Editing a minibinder against tRNA 2-thiouridine synthesizing protein A

The target is tRNA 2-thiouridine synthesizing protein A from Allopseudospirillum japonicum.

Target sequence: MQSTPAQAAFTPAFSVDHTLDARGLVCPLPLLKTKHCLLQLEVGQVLYVLAEDTGAWTDIPAFVRHSQQHTLLDAQHTATGYHFWIRKGESLFSRSV

Starting minibinder sequence: GKSFEDVAEILEEILDEAEKRTEDTGSEEKKLAVKILKEIIKQLKEEYGDIELSDEEIKKIVKDILFDIVLLYKRFGIDHPDKLIDDIFDLLFD

Predicted starting complex, target first:
């Protein structure tokens, strides 16, 4: 048995830059904290979210998909909860050029 | 058109009222949720404060924030979340 299975549920493709442990929180808190963390990250950084509320399983992937900004790298449901790996994308309305 | 900062100020006023309503009767979860949403709006003001956005771009950002506000109100047992979105959108954009 591996010693740290919850944080290592999927490891081959990327590293995690920030971890949000949202277990024990109910809707809408896991979603709101996920949004808040992503705003503070740099583009390309990966946020790992661990949640227990069943609402998070629906809300977080829907948010990422509708954002047209971030990428949901993976989502898993395990005995320890719901796991999400999200890469922060470019600002939706960048005027950099 | 309105600037995003003008719209964000109105959204912050709505959340200030929600925060007052939770002070005596709200759970710690409700208070925390309102606080986090206020911080999200503050961060978006920092991200977009120097960028001239079109009305459509502002509406897209605002729709996402209003969805979060509706989730808050749904958690608090408020009926008609779609009507709430429409009413706030009308207030902000006519």
């Amino acid at each position: 048995m591996q010693s740290t299975p919850a944080q290592a549920a999927f490891t081959p493709a990327f590293s995690v830059d920030h971890t949000l442990d949202a277990r024990g929180l109910v809707c809408p808190l896991p979603l709101l904290k996920t949004k808040h963390c992503l705003l503070q990250l740099e583009v390309g950084q990966v946020l790992y979210v661990l949640a227990e509320d069943t609402g998070a399983w629906t809300d977080i992937p829907a948010f990422v998909r509708h954002s047209q900004q971030h990428t949901l790298l993976d989502a898993q449901h395990t005995a320890t909860g719901y796991h999400f790996w999200i890469r922060k994308g470019e600002s939706l309305f960048s005027r950099s050029v | 058109g309105k600037s995003f900062e003008d719209v964000a100020e109105i959204l912050e006023e709505i959340l200030d009222e929600a925060e007052k309503r939770t002070e005596d009767t709200g759970s710690e979860e409700k208070k925390l949720a309102v606080k986090i949403l206020k911080e999200i709006i503050k961060q978006l003001k920092e991200e977009y404060g120097d960028i001239e956005l079109s009305d459509e771009e502002i509406k897209k950002i605002v729709k996402d924030i209003l969805f979060d506000i509706v989730l808050l109100y749904k958690r608090f047992g408020i009926d008609h979340p779609d009507k709430l979105i429409d009413d706030i959108f009308d207030l902000l954009f006519d």

All structures here are computed, and the effects on binding are estimates that no experiment has tested.

1. The starting design is the incumbent, meaning the best so far. In its third helix, Leu71 rests on the target's Pro28, while Leu72 grazes the target's Pro28 and Leu32. Would Leu71Ser/Leu72Ala hurt binding? Yes, it is predicted to hurt badly. Ser71 still meets Pro28, and Ala72 only brushes it. The target's Leu32 also exchanges one binder partner, Ile40, for another, Leu37. Shrinking two leucines probably leaves this nonpolar patch poorly covered, though the loss cannot be assigned to either edit alone.

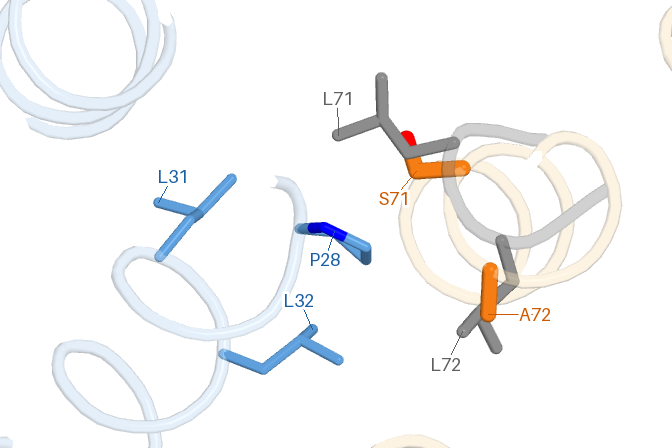
Leu71Ser/Leu72Ala near the target's Pro28, Leu31 and Leu32, with old side chains in gray, new ones in orange and target residues in blue. Only one of the repeated predictions is pictured each time, with dashes for its possible hydrogen bonds; the text goes by what most predictions agree on, which may be fewer bonds.

2. The binder's Leu44, in the second helix, lies against the target's Leu39. Is the Leu44His variant likely to gain or lose affinity? It is predicted to lose affinity. His44 makes only glancing contact with Leu39, and that thinner contact may account for the loss in this design.

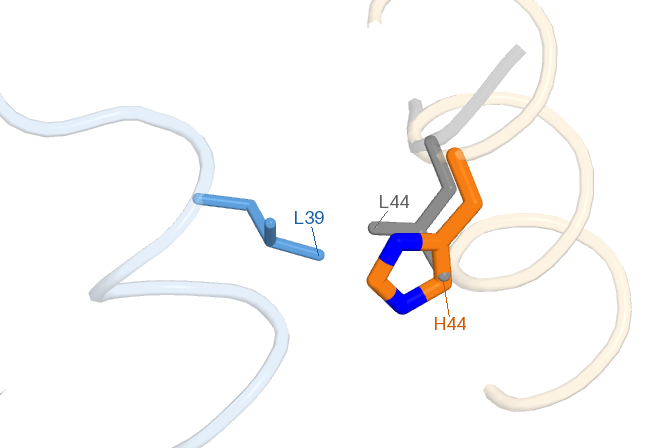
Leu44His beside the target's Leu39.

3. In the binder's third helix, Ile61 touches the target's Phe93 and Leu71 touches its Pro28. Relative to the incumbent, is Ile61Met/Leu71Glu a tighter or a looser binder? Far looser, by prediction. No reliable bound arrangement emerges, so there are no new contacts to read. Methionine is more flexible than isoleucine, and glutamate brings a negative charge toward the target's Asp59. Either change could contribute.

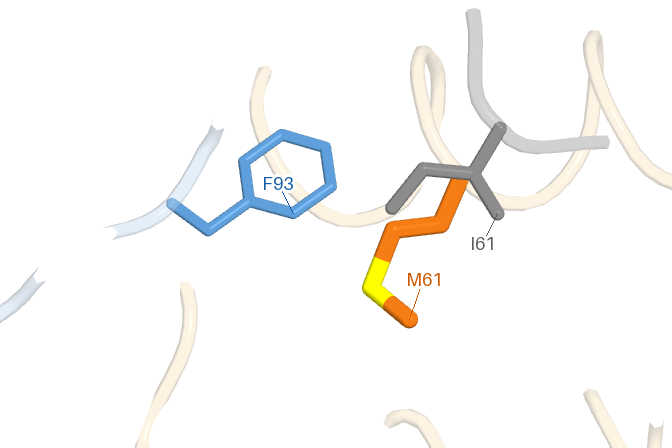
The Ile61Met edit with the target's Phe93.

4. Would Leu71Phe, on its own, hurt the binder's hold where Leu71 meets the target's Pro28? Yes, it is predicted to hurt. Phe71 keeps Pro28 and also reaches the target's Cys27, so a simple loss of contact does not explain the result. A rigid aromatic ring may fit awkwardly here even though it touches more of the target.

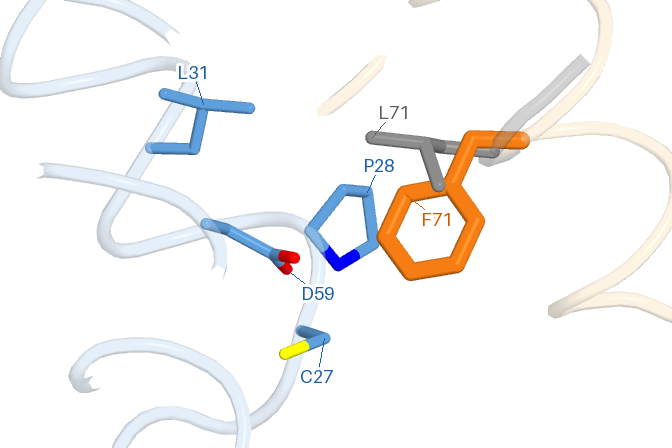
Leu71Phe among the target's Cys27, Pro28, Leu31 and Asp59.

5. The binder's Leu32, in the second helix, leans on the target's Leu29. Is the Leu32Ala variant predicted to gain or lose affinity? Likely neither; its predicted affinity holds about steady, and the incumbent stays. Ala32 hardly reaches Leu29. The binder's Glu29 and Ala33 also cover that leucine, which may be why the long side chain is dispensable.

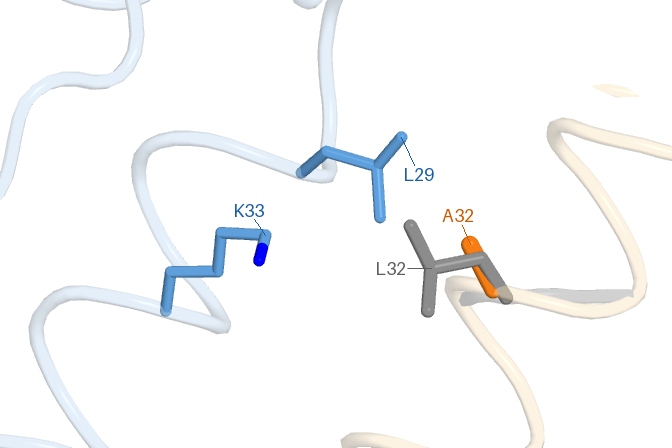
Leu32Ala near the target's Leu29 and Lys33.

6. The binder's Tyr48, late in the second helix, sits against the target's Phe93. Is the Tyr48Lys variant tighter or looser than the incumbent? It is predicted to be much looser, and the complex can no longer be modeled with confidence. Tyr48 belongs to a group of binder residues around Phe93, along with Leu53 and Ile61. A flexible, charged lysine is probably a poor substitute for its broad aromatic surface.

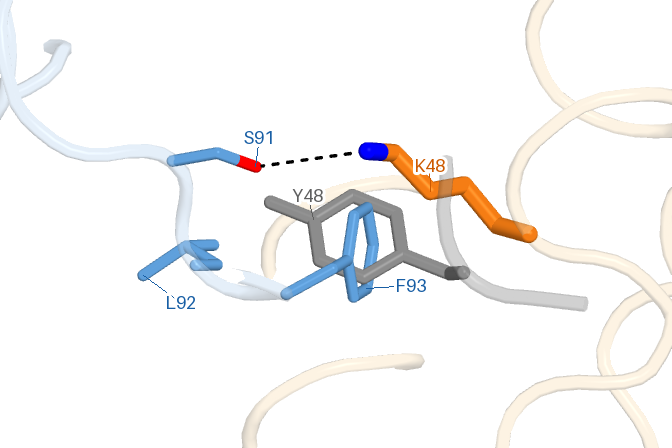
Tyr48Lys with the target's Ser91, Leu92 and Phe93.

7. The binder's Asp68, in the third helix, touches the target's Leu32 and Lys35 and forms a salt bridge with that lysine. Would Asp68Glu weaken binding? Yes, a large loss is predicted. The variant has no dependable placement on the target. Glutamate keeps the charge and adds just one methylene group, which suggests that side-chain length matters at this spot.

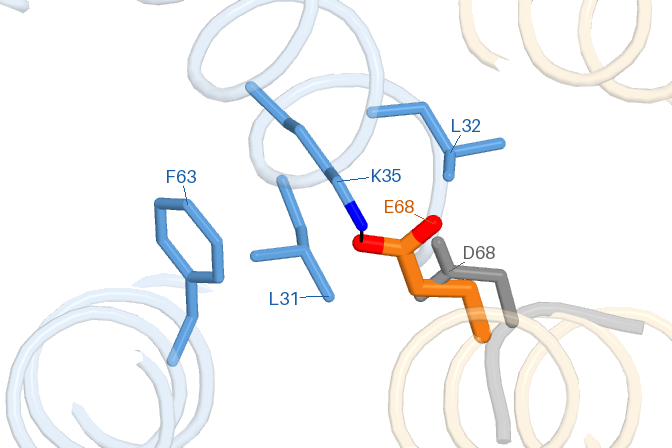
Asp68Glu near the target's Leu31, Leu32, Lys35 and Phe63.

8. In the binder's second helix, Ile40 contacts the target's Leu32, His36 and Leu39, and Glu47 hydrogen-bonds to the target's Ser91. Is Ile40Trp/Glu47His likely to gain or lose affinity? It is expected to lose a great deal. Trp40 keeps His36 and Leu39 but trades Leu32 for Lys35, while the binder's Leu37 picks up the target's Leu32. His47 lies against Leu39 and makes no bond to Ser91. Crowding by tryptophan and the missing hydrogen bond are both plausible causes, and this design cannot separate them.

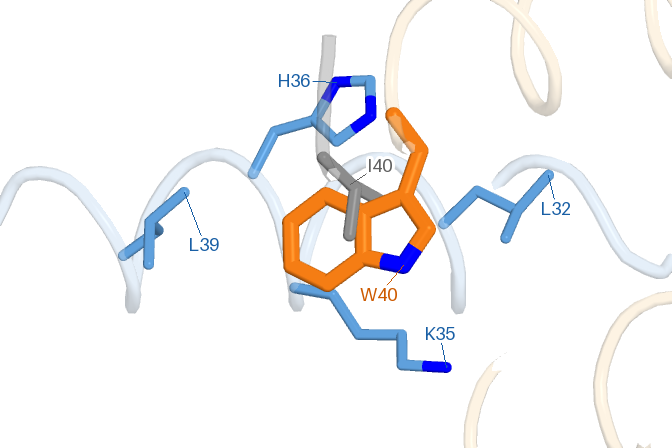
The Ile40Trp edit among the target's Leu32, Lys35, His36 and Leu39.

9. The binder's Lys60, in the third helix, hydrogen-bonds to the target's Gln68 and lies along its Leu92 and Phe93. Does Lys60Phe bind more tightly or more loosely than the incumbent? More tightly, by prediction, and it becomes the new incumbent. Phe60 gives up the hydrogen bond but touches all three residues. Leu92 and Phe93 offer a nonpolar surface, and a ring probably buries it well enough to outweigh the lost bond.

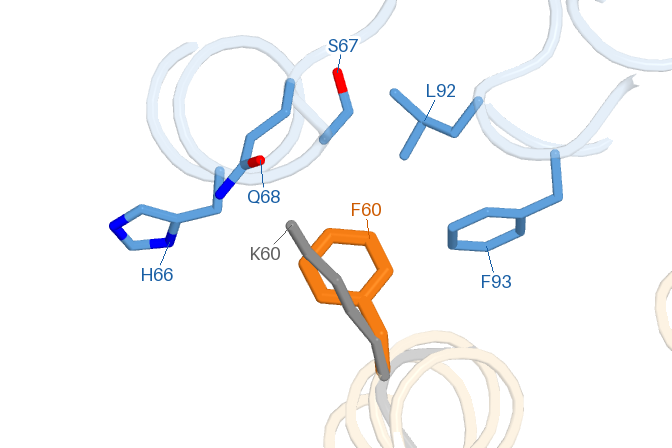
Lys60Phe with the target's His66, Ser67, Gln68, Leu92 and Phe93.

10. With Phe60 carried forward, the binder's Asp68 still touches the target's Leu32 and pairs with its Lys35. Would Asp68Trp hurt binding? Yes, it is predicted to hurt severely. How this variant would sit on the target is left unresolved. Tryptophan cannot form the salt bridge, and it is probably too bulky for a site where even glutamate fares poorly.

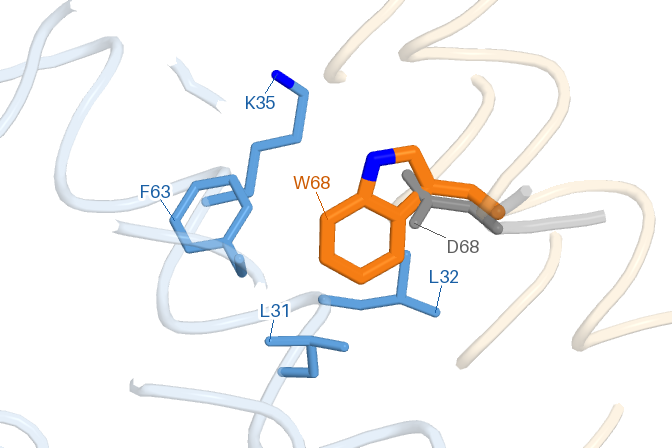
Asp68Trp near the target's Leu31, Leu32, Lys35 and Phe63.

11. The binder's Ile36, in the second helix, nestles among the target's Leu32, Lys33 and His36. Is Ile36Arg likely to gain or lose affinity? It is expected to lose affinity, by a wide margin. No convincing complex is predicted. Arginine would replace a compact hydrophobic group with a long, positive one beside the target's Lys33, so poor fit and charge repulsion may both be involved.

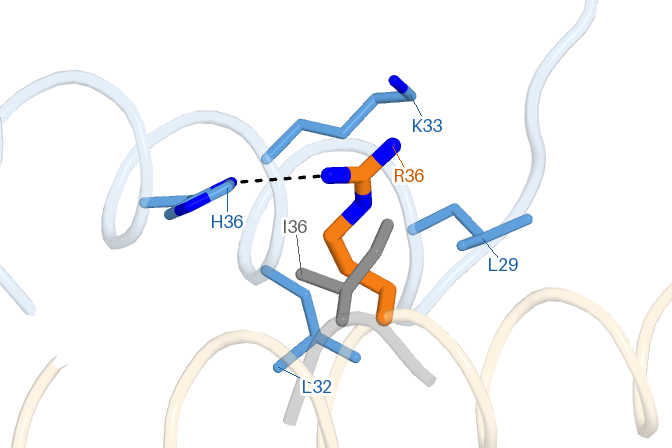
Ile36Arg among the target's Leu29, Leu32, Lys33 and His36.

12. The binder's Lys30, in the second helix, has no lasting contact with the target. Relative to the incumbent, is Lys30Met tighter or looser? It is predicted to be tighter, and it takes over as incumbent. Met30 stays clear of the target too, and the binder's Ala33 actually loses its contact with the target's Leu29. The contacts do not explain the gain, which could come from a change within the binder itself.

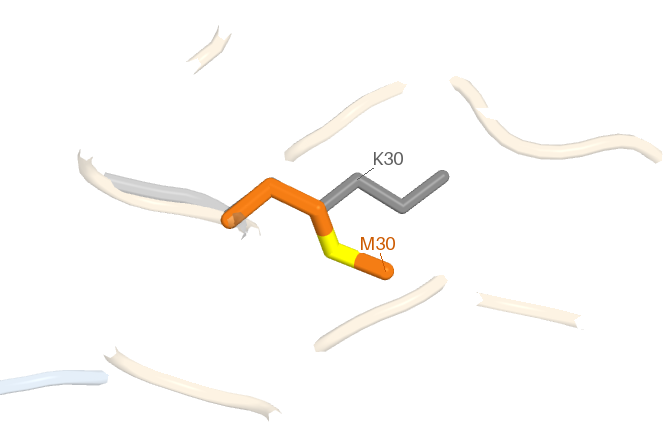
Lys30Met, with no target residue close enough to be drawn.

13. In the incumbent, which now carries Met30 and Phe60, Leu44 only skims the target's Leu39. Would Leu44His hurt binding in this setting? No, no real effect is predicted, and the incumbent stays. His44 now settles against Leu39, while the binder's Gln43 loses a hydrogen bond to the target's His36. The same edit is a predicted loss in design 2, where leucine has the fuller contact and histidine the thinner one. Its cost seems to depend on the surrounding design.

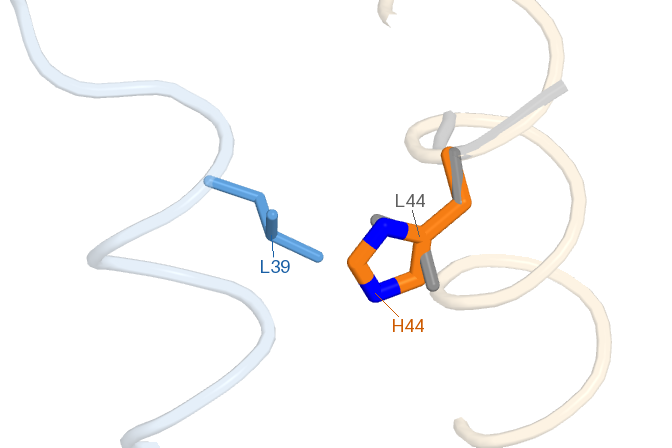
Leu44His next to the target's Leu39.

14. The binder's Asp68 continues to meet the target's Leu32 and to form its salt bridge with Lys35. Is Asp68Gln likely to gain or lose affinity? A large loss is expected. Gln68 touches both target residues, but a neutral amide cannot make the salt bridge. Charge is probably only part of the reason, since glutamine shares its extra length with the charged glutamate of design 7.

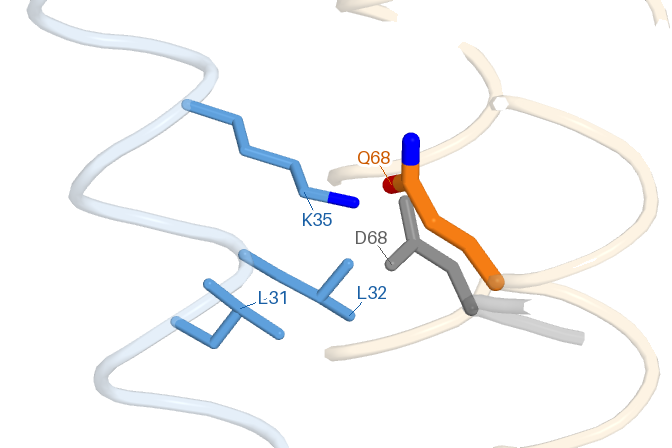
Asp68Gln near the target's Leu31, Leu32 and Lys35.

15. In the binder's second helix, Glu29 touches the target's Leu29, while Gln43 hydrogen-bonds to the target's His36 and contacts its Leu39. Is Glu29Gln/Gln43Ile tighter or looser than the incumbent? Tighter, by prediction, and both edits are carried forward. Gln29 hydrogen-bonds to the backbone of the target's Gly24 and Val26 and lies against its Leu25 and Leu29. Ile43 drops the bond to His36 but keeps Leu39. The binder's Ala33 and Arg75 also regain contact with the target's Leu29 and Val26, respectively. An amide can donate hydrogen bonds to backbone carbonyls, which a carboxylate cannot, and isoleucine suits a leucine neighbor. Either edit, or both, could supply the gain.

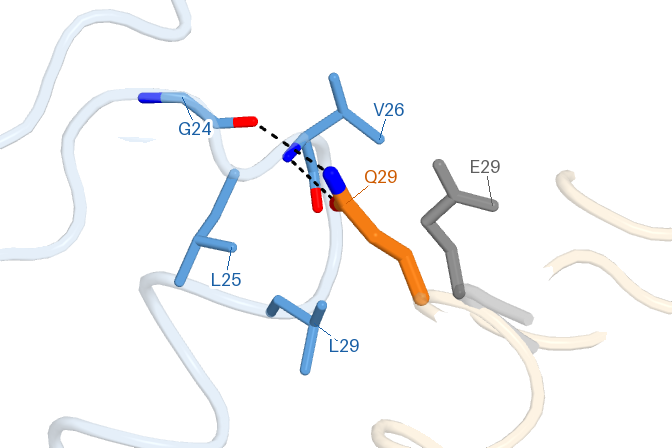
The Glu29Gln edit with the target's Gly24, Leu25, Val26 and Leu29.

16. The new incumbent's Asp68 keeps its contact with the target's Leu32 and its salt bridge to Lys35. Would Asp68Glu hurt binding here? Yes, it is predicted to hurt greatly. This time the complex can be modeled, and Glu68 retains both contacts and the salt bridge, but the binder's Leu71 comes away from the target's Pro28. The longer side chain may nudge the third helix out of place. Together, the variants at 68 suggest a need for a short side chain, probably an acidic one.

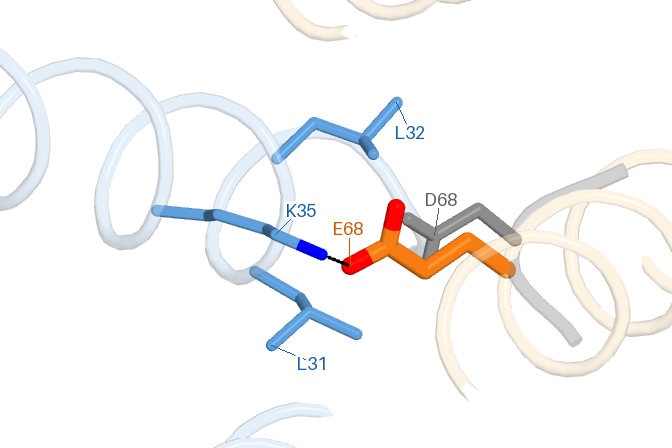
Asp68Glu beside the target's Leu31, Leu32 and Lys35.

17. The binder's Glu57 and Ile61, a turn apart in the third helix, both touch the target's Phe93. Is Glu57Tyr/Ile61Asp likely to gain or lose affinity? It is predicted to lose affinity. Tyr57 contacts the target's Leu92 instead, and Asp61 finds no stable partner on the target. The binder's Leu53 and Phe60 both let go of Phe93, and Phe60 loses Leu92 as well. A new contact between the binder's Arg75 and the target's Cys27 apparently does not compensate. The pair seems to break up the cluster around Phe93, though each edit's share is unknown.

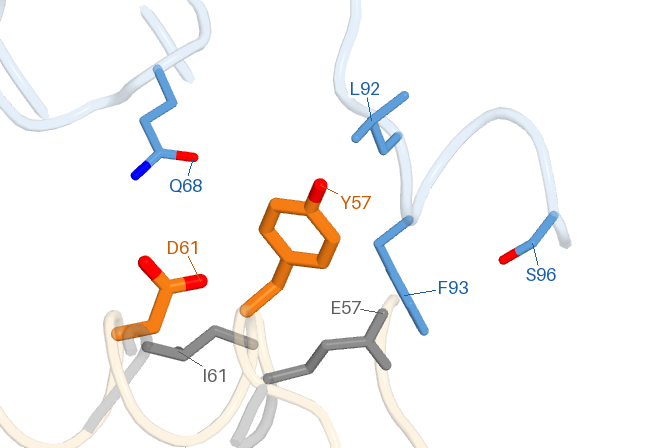
Glu57Tyr/Ile61Asp near the target's Gln68, Leu92, Phe93 and Ser96.

18. The binder's Ile51, in the loop between the second and third helices, grazes the target's Phe93 and Ser94. Its Leu71 now rests on the target's Cys27 and Pro28. Is Ile51Met/Leu71Lys tighter or looser than the incumbent? Neither; predicted affinity is about the same, and the incumbent stays. Met51 reaches the target's Arg95, while Lys71 exchanges the leucine's contacts for a salt bridge with the target's Asp59. The gains and losses may roughly cancel.

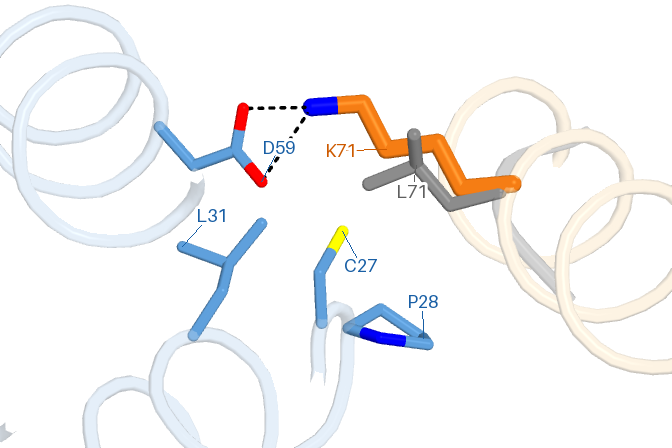
The Leu71Lys edit with the target's Cys27, Pro28, Leu31 and Asp59.

19. Would Leu71Lys alone, replacing the leucine that touches the target's Cys27 and Pro28, hurt binding? No, it is expected to have no real effect, so the incumbent keeps Leu71. Lys71 maintains contact with Pro28 and forms the salt bridge to Asp59. Its slim carbon chain can probably stand in for part of the leucine while its charged tip makes up the difference. Ile51Met, in turn, appears to contribute little to design 18.

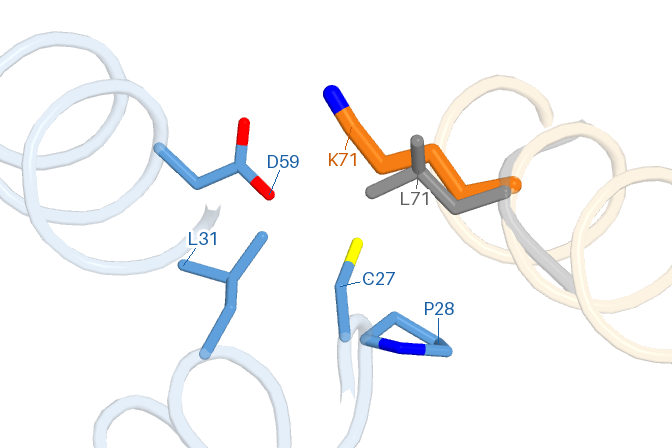
Leu71Lys among the target's Cys27, Pro28, Leu31 and Asp59.

The best design overall is design 15, which carries Glu29Gln/Lys30Met/Gln43Ile/Lys60Phe. It is predicted to bind far better than the starting design, and its interface is modeled with confidence.

Final sequence: GKSFEDVAEILEEILDEAEKRTEDTGSEQMKLAVKILKEIIKILKEEYGDIELSDEEIKFIVKDILFDIVLLYKRFGIDHPDKLIDDIFDLLFD

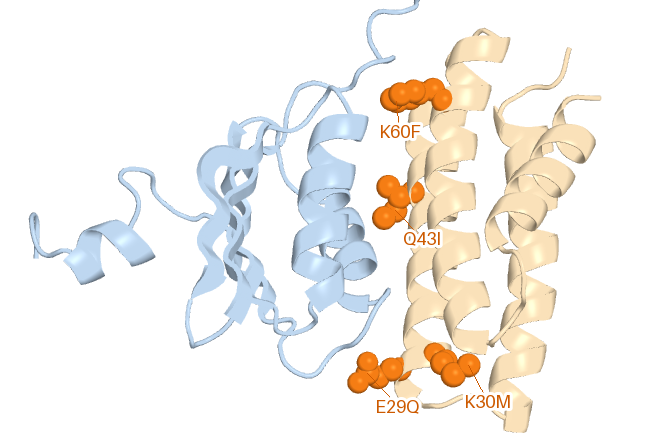
The whole final complex, with the target in pale blue, the binder in pale orange and the side chains that differ from the start as orange spheres.

The predictions favor a binder that lays two helices across three neighboring parts of this target. On the target's helix running from Leu29 to Leu39, they favor compact hydrophobic side chains, with isoleucine at binder positions 36 and 40. Isoleucine at 43 is also compatible, although it is tested only together with Gln29. The target's Lys35 pairs with the binder's Asp64 and Asp68. Asp68 has the strongest support of any residue, since glutamate, glutamine and tryptophan all bring large predicted losses.

Around the target's Leu92 and Phe93, the predictions favor aromatic and aliphatic cover from the binder's Tyr48, Leu53, Phe60 and Ile61, with Glu47 bonding to the target's Ser91 at the edge. At the target's loop from Gly24 to Pro28, the best design offers backbone hydrogen bonds from Gln29 and Arg75. Binder position 71 accepts leucine, or a lysine that reaches the target's Asp59, but does less well with phenylalanine. Met30 is favored for reasons the interface does not reveal, and the binder's Leu32 can shrink to alanine at little predicted cost.

The predictions argue against placing a positive charge at binder position 36 or 48 and against anything longer than aspartate at 68. On the weaker evidence of paired edits, they also disfavor tryptophan at 40, an acid at 61 or 71, and shrinking the leucines at 71 and 72 together.